# A nanobody against bacterial glutaredoxin

The target was a bacterial glutaredoxin.

Target sequence: MQTVTMYTGPFCPYCAMAKRLLHAAGVGHIDEIRVDASPEAFAEMQQLSGQRSVPQIFIGETHVGGFTDLYRLQQEGGLDGLLNP

Starting nanobody: EVQLVESGGGLVQPGGSLRLSCAASGFTLFDYWISWVRQAPGKGLEWIGRILFTGRTIYNPSLKSLVTISRDNSKNTLYLQMNSLRAEDTATYYCARPKIKYVNGSSGGGGKSYWGQGTTVTVSS

The predicted pose of the binder on its target:
């Protein structure tokens, strides 16, 4: 299974929803990067995703997007193939 | 020109340790995700781990107890420390600056992937 990296922040309901969705899909561990922990963490998210909002979800070296993008990917049946290429 | 050059491979006995190096030129290592990947003879690529901009490391869970990734920003060099080596760790080891893929096609910081030529590790008695 590919690693899951998620950029998160404080008071983030969509981050919690994304974590629950990924756990339900069989992900046991999410590498969480708090963007409020350092300016470098926020800059990393922005550079890699092109976005300023959390969550931002990466499966391996693929940017999925935020929660709504993750949800859409799951609904389309593409999540398992990305997790287990 | 962007280049990654691995070194430090060689013959090592089972149970031994080895530190590989990846010297980067043409870019600054801590501005990119950088991965270590290996390929055993006759096998596909196996991802070992990556280091993020912040220096945080993420590992393949099956290899986490055997490897440590670190970097020296002053030398623009990435390292892979391997311990308790086994015959199945025989492989060519690469460092790579991967292309980030985008599900939605949105660009966030994409570009080309760059790979070194690799360094070969042989674990044998």
């Amino acid at each position: 299974m590919q690693t899951v990296t998620m950029y998160t922040g404080p008071f983030c309901p969509y981050c919690a929803m994304a974590k629950r969705l990924l756990h339900a899909a069989g992900v046991g561990h999410i590498d969480e990067i708090r963007v409020d922990a350092s300016p470098e963490a926020f800059a990393e998210m922005q550079q890699l995703s092109g976005q300023r909002s959390v969550p931002q979800i990466f499966i391996g070296e693929t940017h999925v997007g935020g929660f709504t993008d993750l949800y859409r990917l799951q609904q389309e049946g593409g999540l398992d193939g990305l997790l287990n290429p | 020109e962007v280049q990654l050059v691995e070194s430090g491979g060689g013959l090592v006995q089972p149970g031994g340790s080895l530190r590989l190096s990846c010297a980067a030129s043409g870019f600054t290592l801590f501005d990119y995700w950088i991965s270590w990947v290996r390929q055993a003879p006759g096998k596909g690529l196996e991802w070992i781990g990556r280091i993020l901009f912040t220096g945080r490391t993420i590992y393949n869970p099956s290899l986490k107890s055997l490897v440590t990734i670190s970097r020296d920003n002053s030398k623009n060099t990435l390292y892979l420390q391997m311990n308790s080596l086994r015959a199945e760790d025989t492989a060519t080891y690469y460092c790579a600056r991967p292309k980030i893929k985008y599900v939605n096609g949105s660009s966030g910081g994409g570009g080309k992937s760059y790979w070194g030529q690799g360094t070969t590790v042989t674990v044998s008695s």

Every structure and outcome here came from computation, and none from experiment.

## CDR2 and the helix around E44

We began with F to S at position 53 of the binder, numbering sequentially along each chain. In CDR2, F53 rested against the target's E44, Q47 and L48, and its backbone hydrogen-bonded to E44.

With this swap, the starting design was predicted to be roughly matched as a binder, so it remained the template, our best design so far. Serine lost Q47 and L48 but kept the E44 contacts and added a hydrogen bond there, perhaps an even trade.

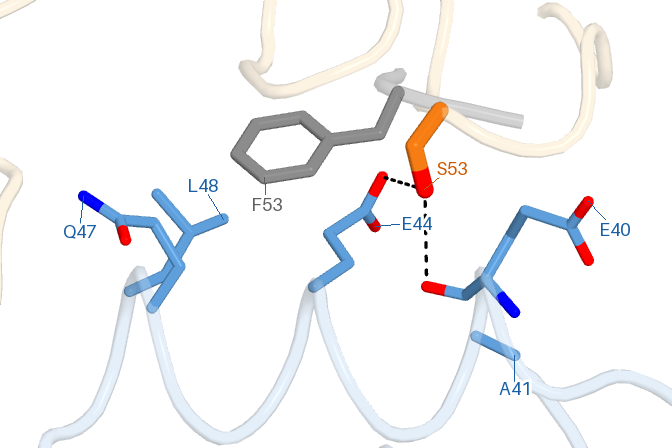
F to S at position 53, with the old side chain gray, the new one orange, and target residues including E44, Q47 and L48 blue. Throughout, dashed lines are the polar contacts of just the one model drawn; the discussion ignores those that don't recur across predictions.

Next came F to I at position 53, replacing the same ring beside the target's E44, Q47 and L48.

Given isoleucine, the model expected improved binding, and this variant became the template. I53 kept only the E44 contacts, while the binder's neighbouring T54 gained a backbone hydrogen bond to E44. A compact, branched side chain may have let the loop settle against the helix.

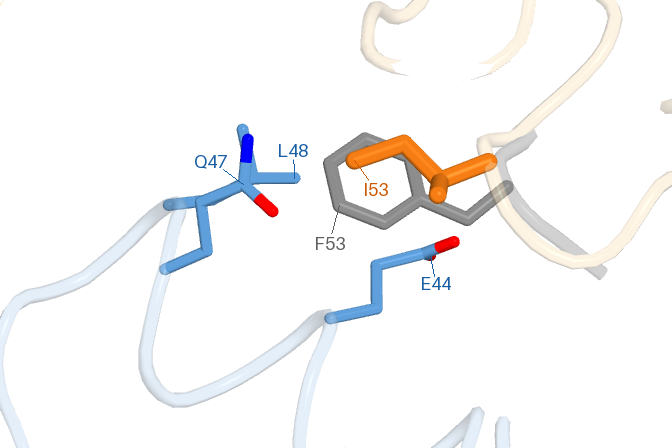
F to I at position 53, beside target residues E44, Q47 and L48.

## CDR3 and the helix around R72

In CDR3, the swap was N to Y at position 104. Asparagine had hydrogen-bonded to the target's D69 and R72 and to the backbone of V64.

The tyrosine variant was predicted to bind more strongly, and it was carried forward. Its ring lay against D69 and R72, and it formed hydrogen bonds to the target's E76 and the backbone of L73. Tyrosine probably suited this helix by offering both a broad surface and a far-reaching hydroxyl.

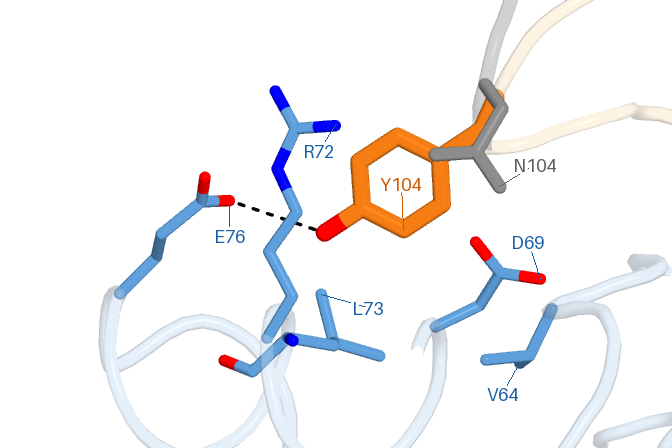
N to Y at position 104, with target residues V64, D69, R72, L73 and E76.

## CDR1 and CDR2 at the target's strands

Over in CDR1 came W to I at position 33. The tryptophan had sat against the target's L48, F58 and E61.

Had this swap gone ahead, the template would have been by far the better binder, according to the prediction. The variant could not be placed reliably on the target. Presumably isoleucine was too small to span the surface that the double ring had covered.

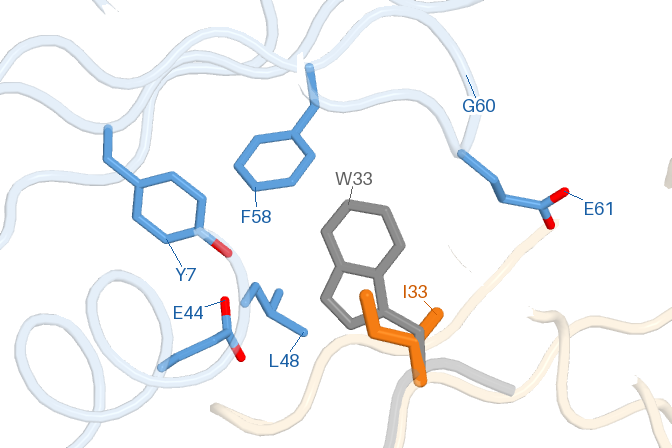
W to I at position 33, with target residues including L48, F58 and E61.

The next variant carried L to D at position 52, where the CDR2 leucine touched the target's I33 and E44.

Given aspartate, the model expected greatly diminished binding, and no dependable arrangement of the complex emerged. A likely reason was that a negative charge suited neither the hydrophobic I33 nor the acidic E44.

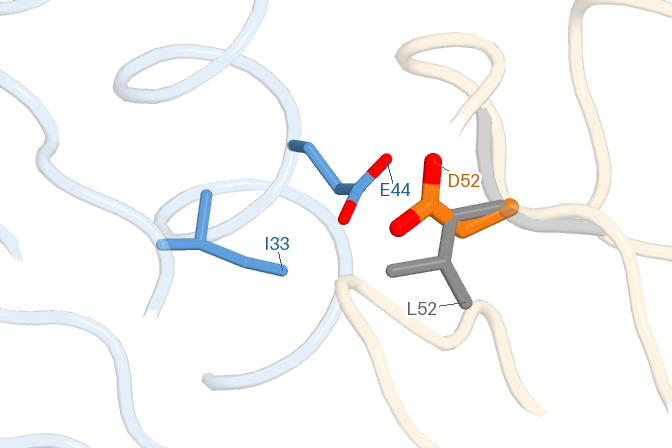
L to D at position 52, overlaid on the template's pose beside target residues I33 and E44.

## The loops facing Q47 and I33

Back in CDR3, we came to S to G at position 107. Serine had hydrogen-bonded to the backbone of the target's L48 and leaned on S49.

The glycine variant was computed to bind more strongly and became the template, now with I53, Y104 and G107. Glycine only grazed target residues Q47 through G50, but the binder's adjacent G108 gained a backbone-to-backbone hydrogen bond with Q47. The extra flexibility may have allowed that pairing.

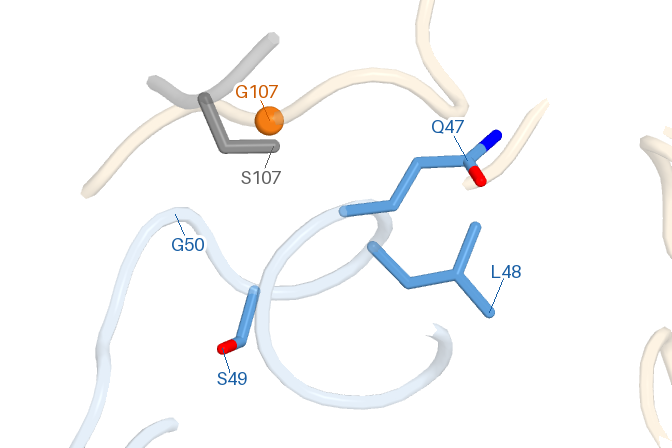
S to G at position 107, with target residues Q47, L48, S49 and G50.

Two residues along was G to L at position 109. This glycine made only glancing contact with the target's Q47 and L48.

If leucine went in, the template was predicted to be much the better binder. The model found no trustworthy placement for the variant. The loop may have needed a backbone shape that glycine adopts easily, or lacked room for a side chain.

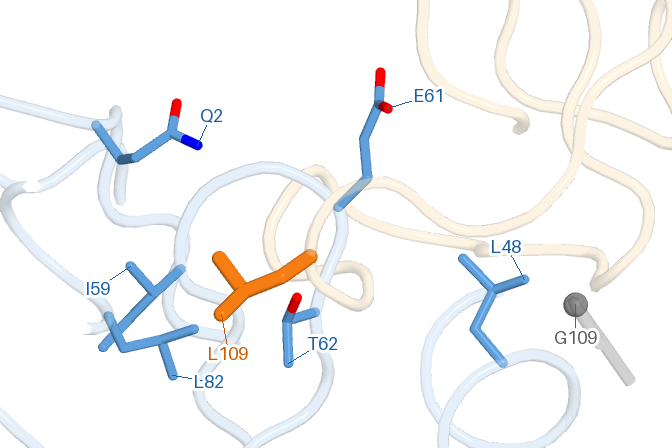
G to L at position 109, overlaid on the template's pose with target residues including L48, E61 and T62.

We returned to CDR2 with L to N at position 52. In the current template, this leucine rested on the target's I33.

Given asparagine, the expected binding fell sharply. N52 merely brushed the target's D31, I33 and E44. The binder's S35 lost its hydrogen bond to target E61, while its R50 stopped packing against E61 and moved a hydrogen bond from target T3 to T5. Since a neutral polar residue also fared badly, charge alone seemed not to explain the aspartate result; both swaps removed a hydrophobic contact.

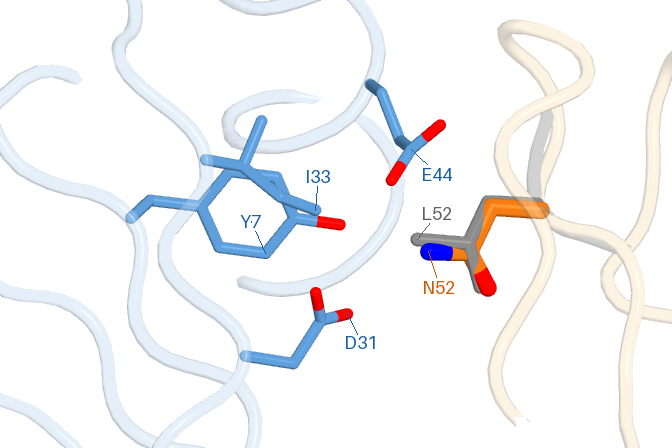
L to N at position 52, with target residues Y7, D31, I33 and E44.

Then came G to S at position 109, again replacing the CDR3 glycine that skimmed the target's Q47 and L48.

The serine variant was predicted to bind less strongly. Serine found no lasting contact, and the backbone bond from binder G108 to target Q47 disappeared. Taken with leucine, this suggested that even a small side chain disturbed the loop's shape.

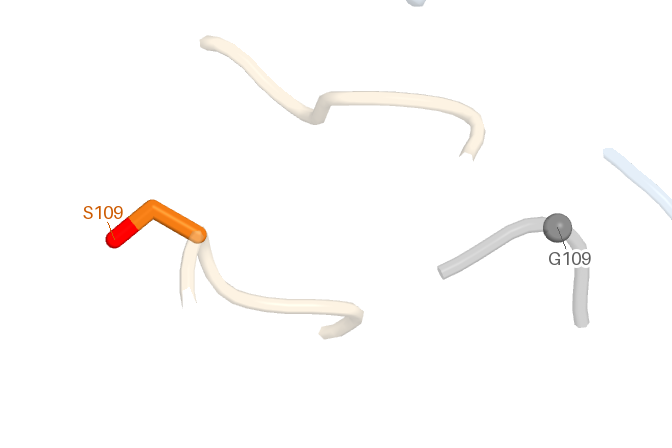
G to S at position 109, with the template overlaid on the variant's pose and no target residue near enough to draw.

## The surface around T3 and E61

At the end of CDR2, the swap was I to L at position 58. Isoleucine had covered the target's T3, T5 and D31.

With leucine in place, the template was expected to remain the better binder. L58 kept only the D31 contact. The binder also lost the hydrogen bond from R50 to T3 and the salt bridge from R56 to target D31. Because the two side chains are isomers, the difference probably lay in where they branch.

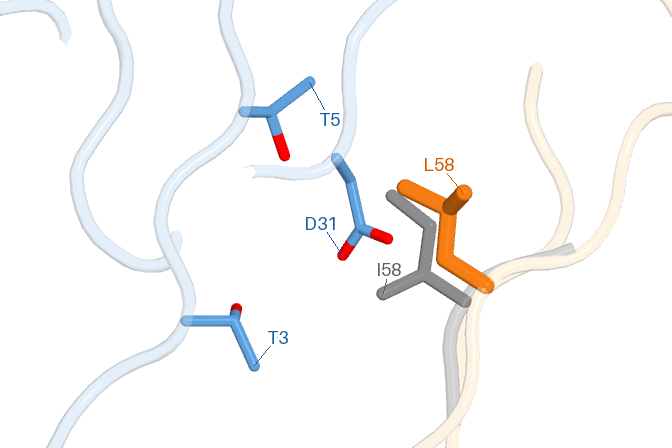
I to L at position 58, with target residues T3, T5 and D31.

In CDR1 we had S to Y at position 35, where serine hydrogen-bonded to the target's E61.

Given tyrosine, the model expected much weaker binding. Y35 kept that bond and packed against E61, and binder W33 gained a hydrogen bond to target Y7. However, binder R50 lost its T3 bond and E61 packing, and the binder's own D31 lost its backbone bond to target Q47. The bulky ring seemed to win its contact by displacing its neighbours.

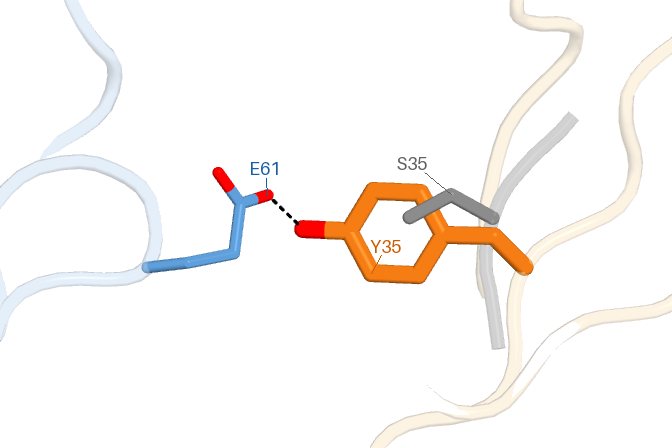
S to Y at position 35, beside target residue E61.

Next was I to T at position 58, once more replacing the isoleucine over the target's T3, T5 and D31.

The threonine variant was predicted to bind far less strongly. It retained only D31, the binder's W33 and R50 both stopped packing against target E61, and R50 lost its bond to T3. Threonine branches like isoleucine but is smaller and polar, so this site apparently needed hydrophobic bulk as well as shape.

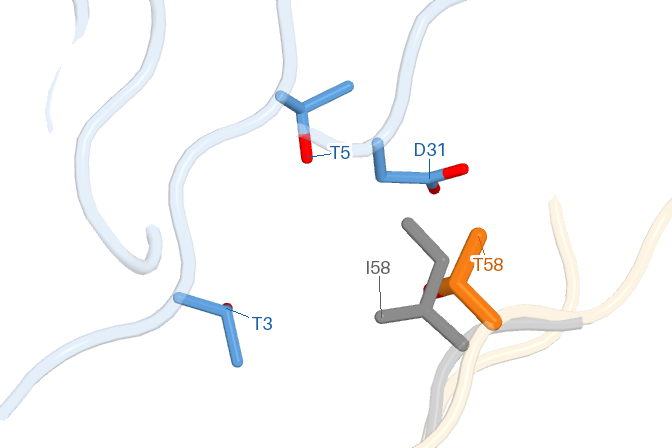
I to T at position 58, with target residues T3, T5 and D31.

## Contacts from the E44 helix across to E61

Another variant carried D to P at position 31 of the binder. This CDR1 aspartate had hydrogen-bonded through its backbone to the target's Q47.

Had proline been adopted, the template would have been the far better binder in the model. Proline touched Q47 without the hydrogen bond. Binder W33 gained contact with target T5, but R50 lost its packing against target E61, and T54 its backbone bond to target E44. Proline's rigid backbone, which lacks an amide hydrogen, may have shifted how the loops sat.

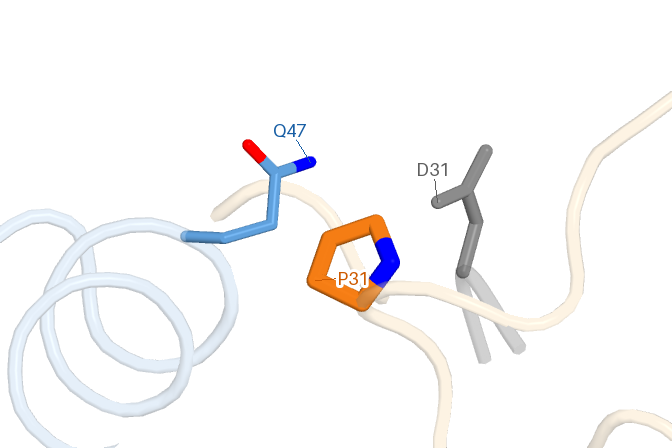
D to P at binder position 31, beside target residue Q47.

Near the base of CDR3 came K to Y at position 99. Lysine had only fleeting contact with the target's E61.

Given tyrosine, the model expected severely diminished binding and could not settle on a bound structure. The contacts did not explain this result.

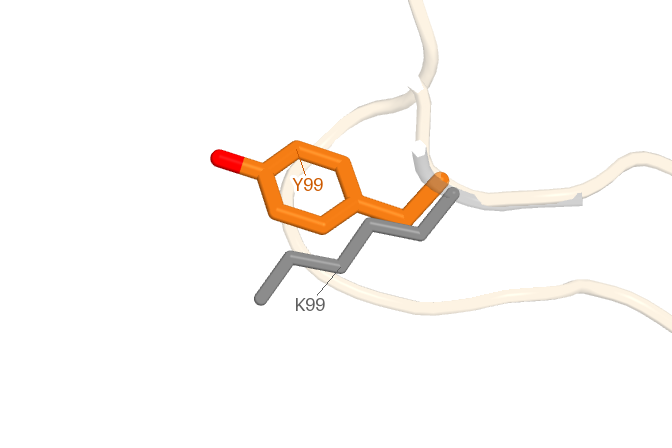
K to Y at position 99, overlaid on the template's pose with no target residue near enough to draw.

In CDR2, the swap was T to N at position 54. Threonine had nestled against the target's E40, A41 and E44, with a backbone hydrogen bond to E44.

The asparagine variant was computed to bind much less strongly. The backbone bond survived, but the packing was gone. Threonine's branch and methyl group probably fitted the helix in a way that a flat, polar amide could not.

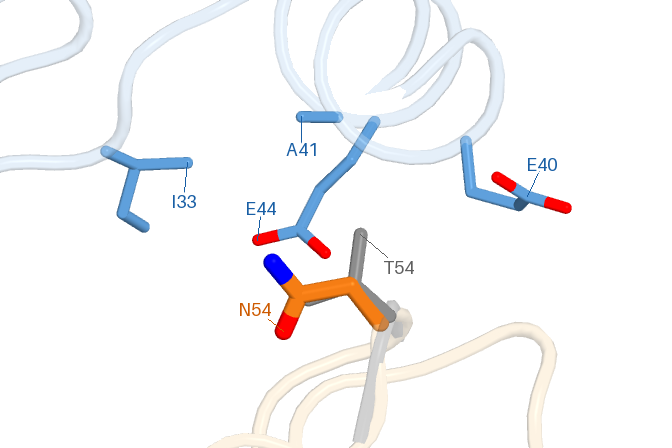
T to N at position 54, with target residues I33, E40, A41 and E44.

We went back to CDR1 for W to F at position 33, where tryptophan still lay across the target's L48, F58 and E61.

If phenylalanine took its place, the template was predicted to be the better binder by a wide margin. F33 reached L48 and E61 but not F58. The binder's I100 moved from E61 to L48, and its R50 also lost packing against E61. As with isoleucine, the replacement seemed too small, even though this one was aromatic.

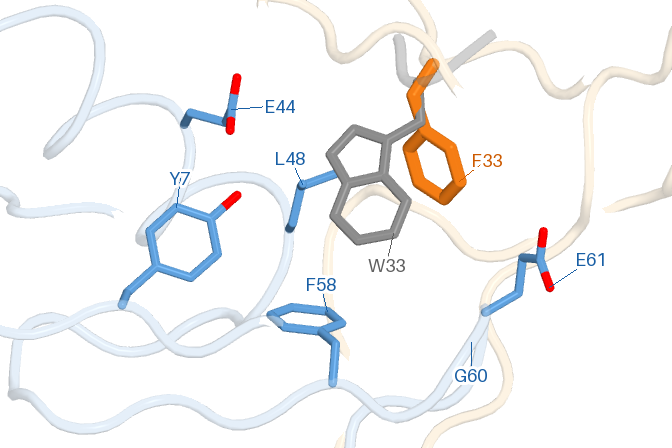
W to F at position 33, with target residues including L48, F58 and E61.

## The whole interface

The best design combined F to I at position 53, N to Y at position 104 and S to G at position 107. Its predicted binding was far better than that of the start, and its interface was modelled with confidence.

Final nanobody: EVQLVESGGGLVQPGGSLRLSCAASGFTLFDYWISWVRQAPGKGLEWIGRILITGRTIYNPSLKSLVTISRDNSKNTLYLQMNSLRAEDTATYYCARPKIKYVYGSGGGGGKSYWGQGTTVTVSS

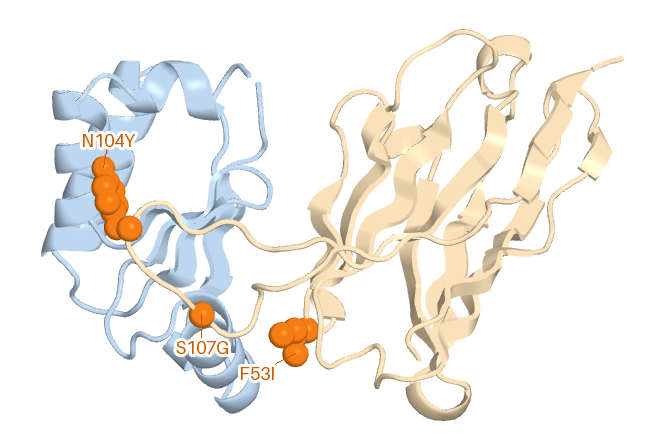
The final complex, with the target pale blue, the binder pale orange and the side chains that differ from the start as orange spheres.

So what did this target want? At the centre, the predictions favored a full tryptophan at binder position 33, spanning the target's L48, F58 and E61. Beside it, a small S35 hydrogen-bonded to E61 and left room for the binder's R50, which formed a salt bridge there.

In CDR2, they favored closely fitting side chains: leucine at 52 on the target's I33, isoleucine at 53 and threonine at 54 on the E44 helix, and isoleucine at 58 over the target's T3, T5 and D31.

In CDR3, the backbones of K101 and V103 paired with the target's backbone at E61 and H63, though neither position was varied. The predictions favored tyrosine at 104 for its reach along the helix, glycines at 107 and 109 around the bond from G108 to target Q47, and keeping lysine at 99.

They argued against smaller residues at 33, polar ones at 52, bulk at 35, proline at 31, and even the seemingly mild swaps tried at 54, 58 and 109.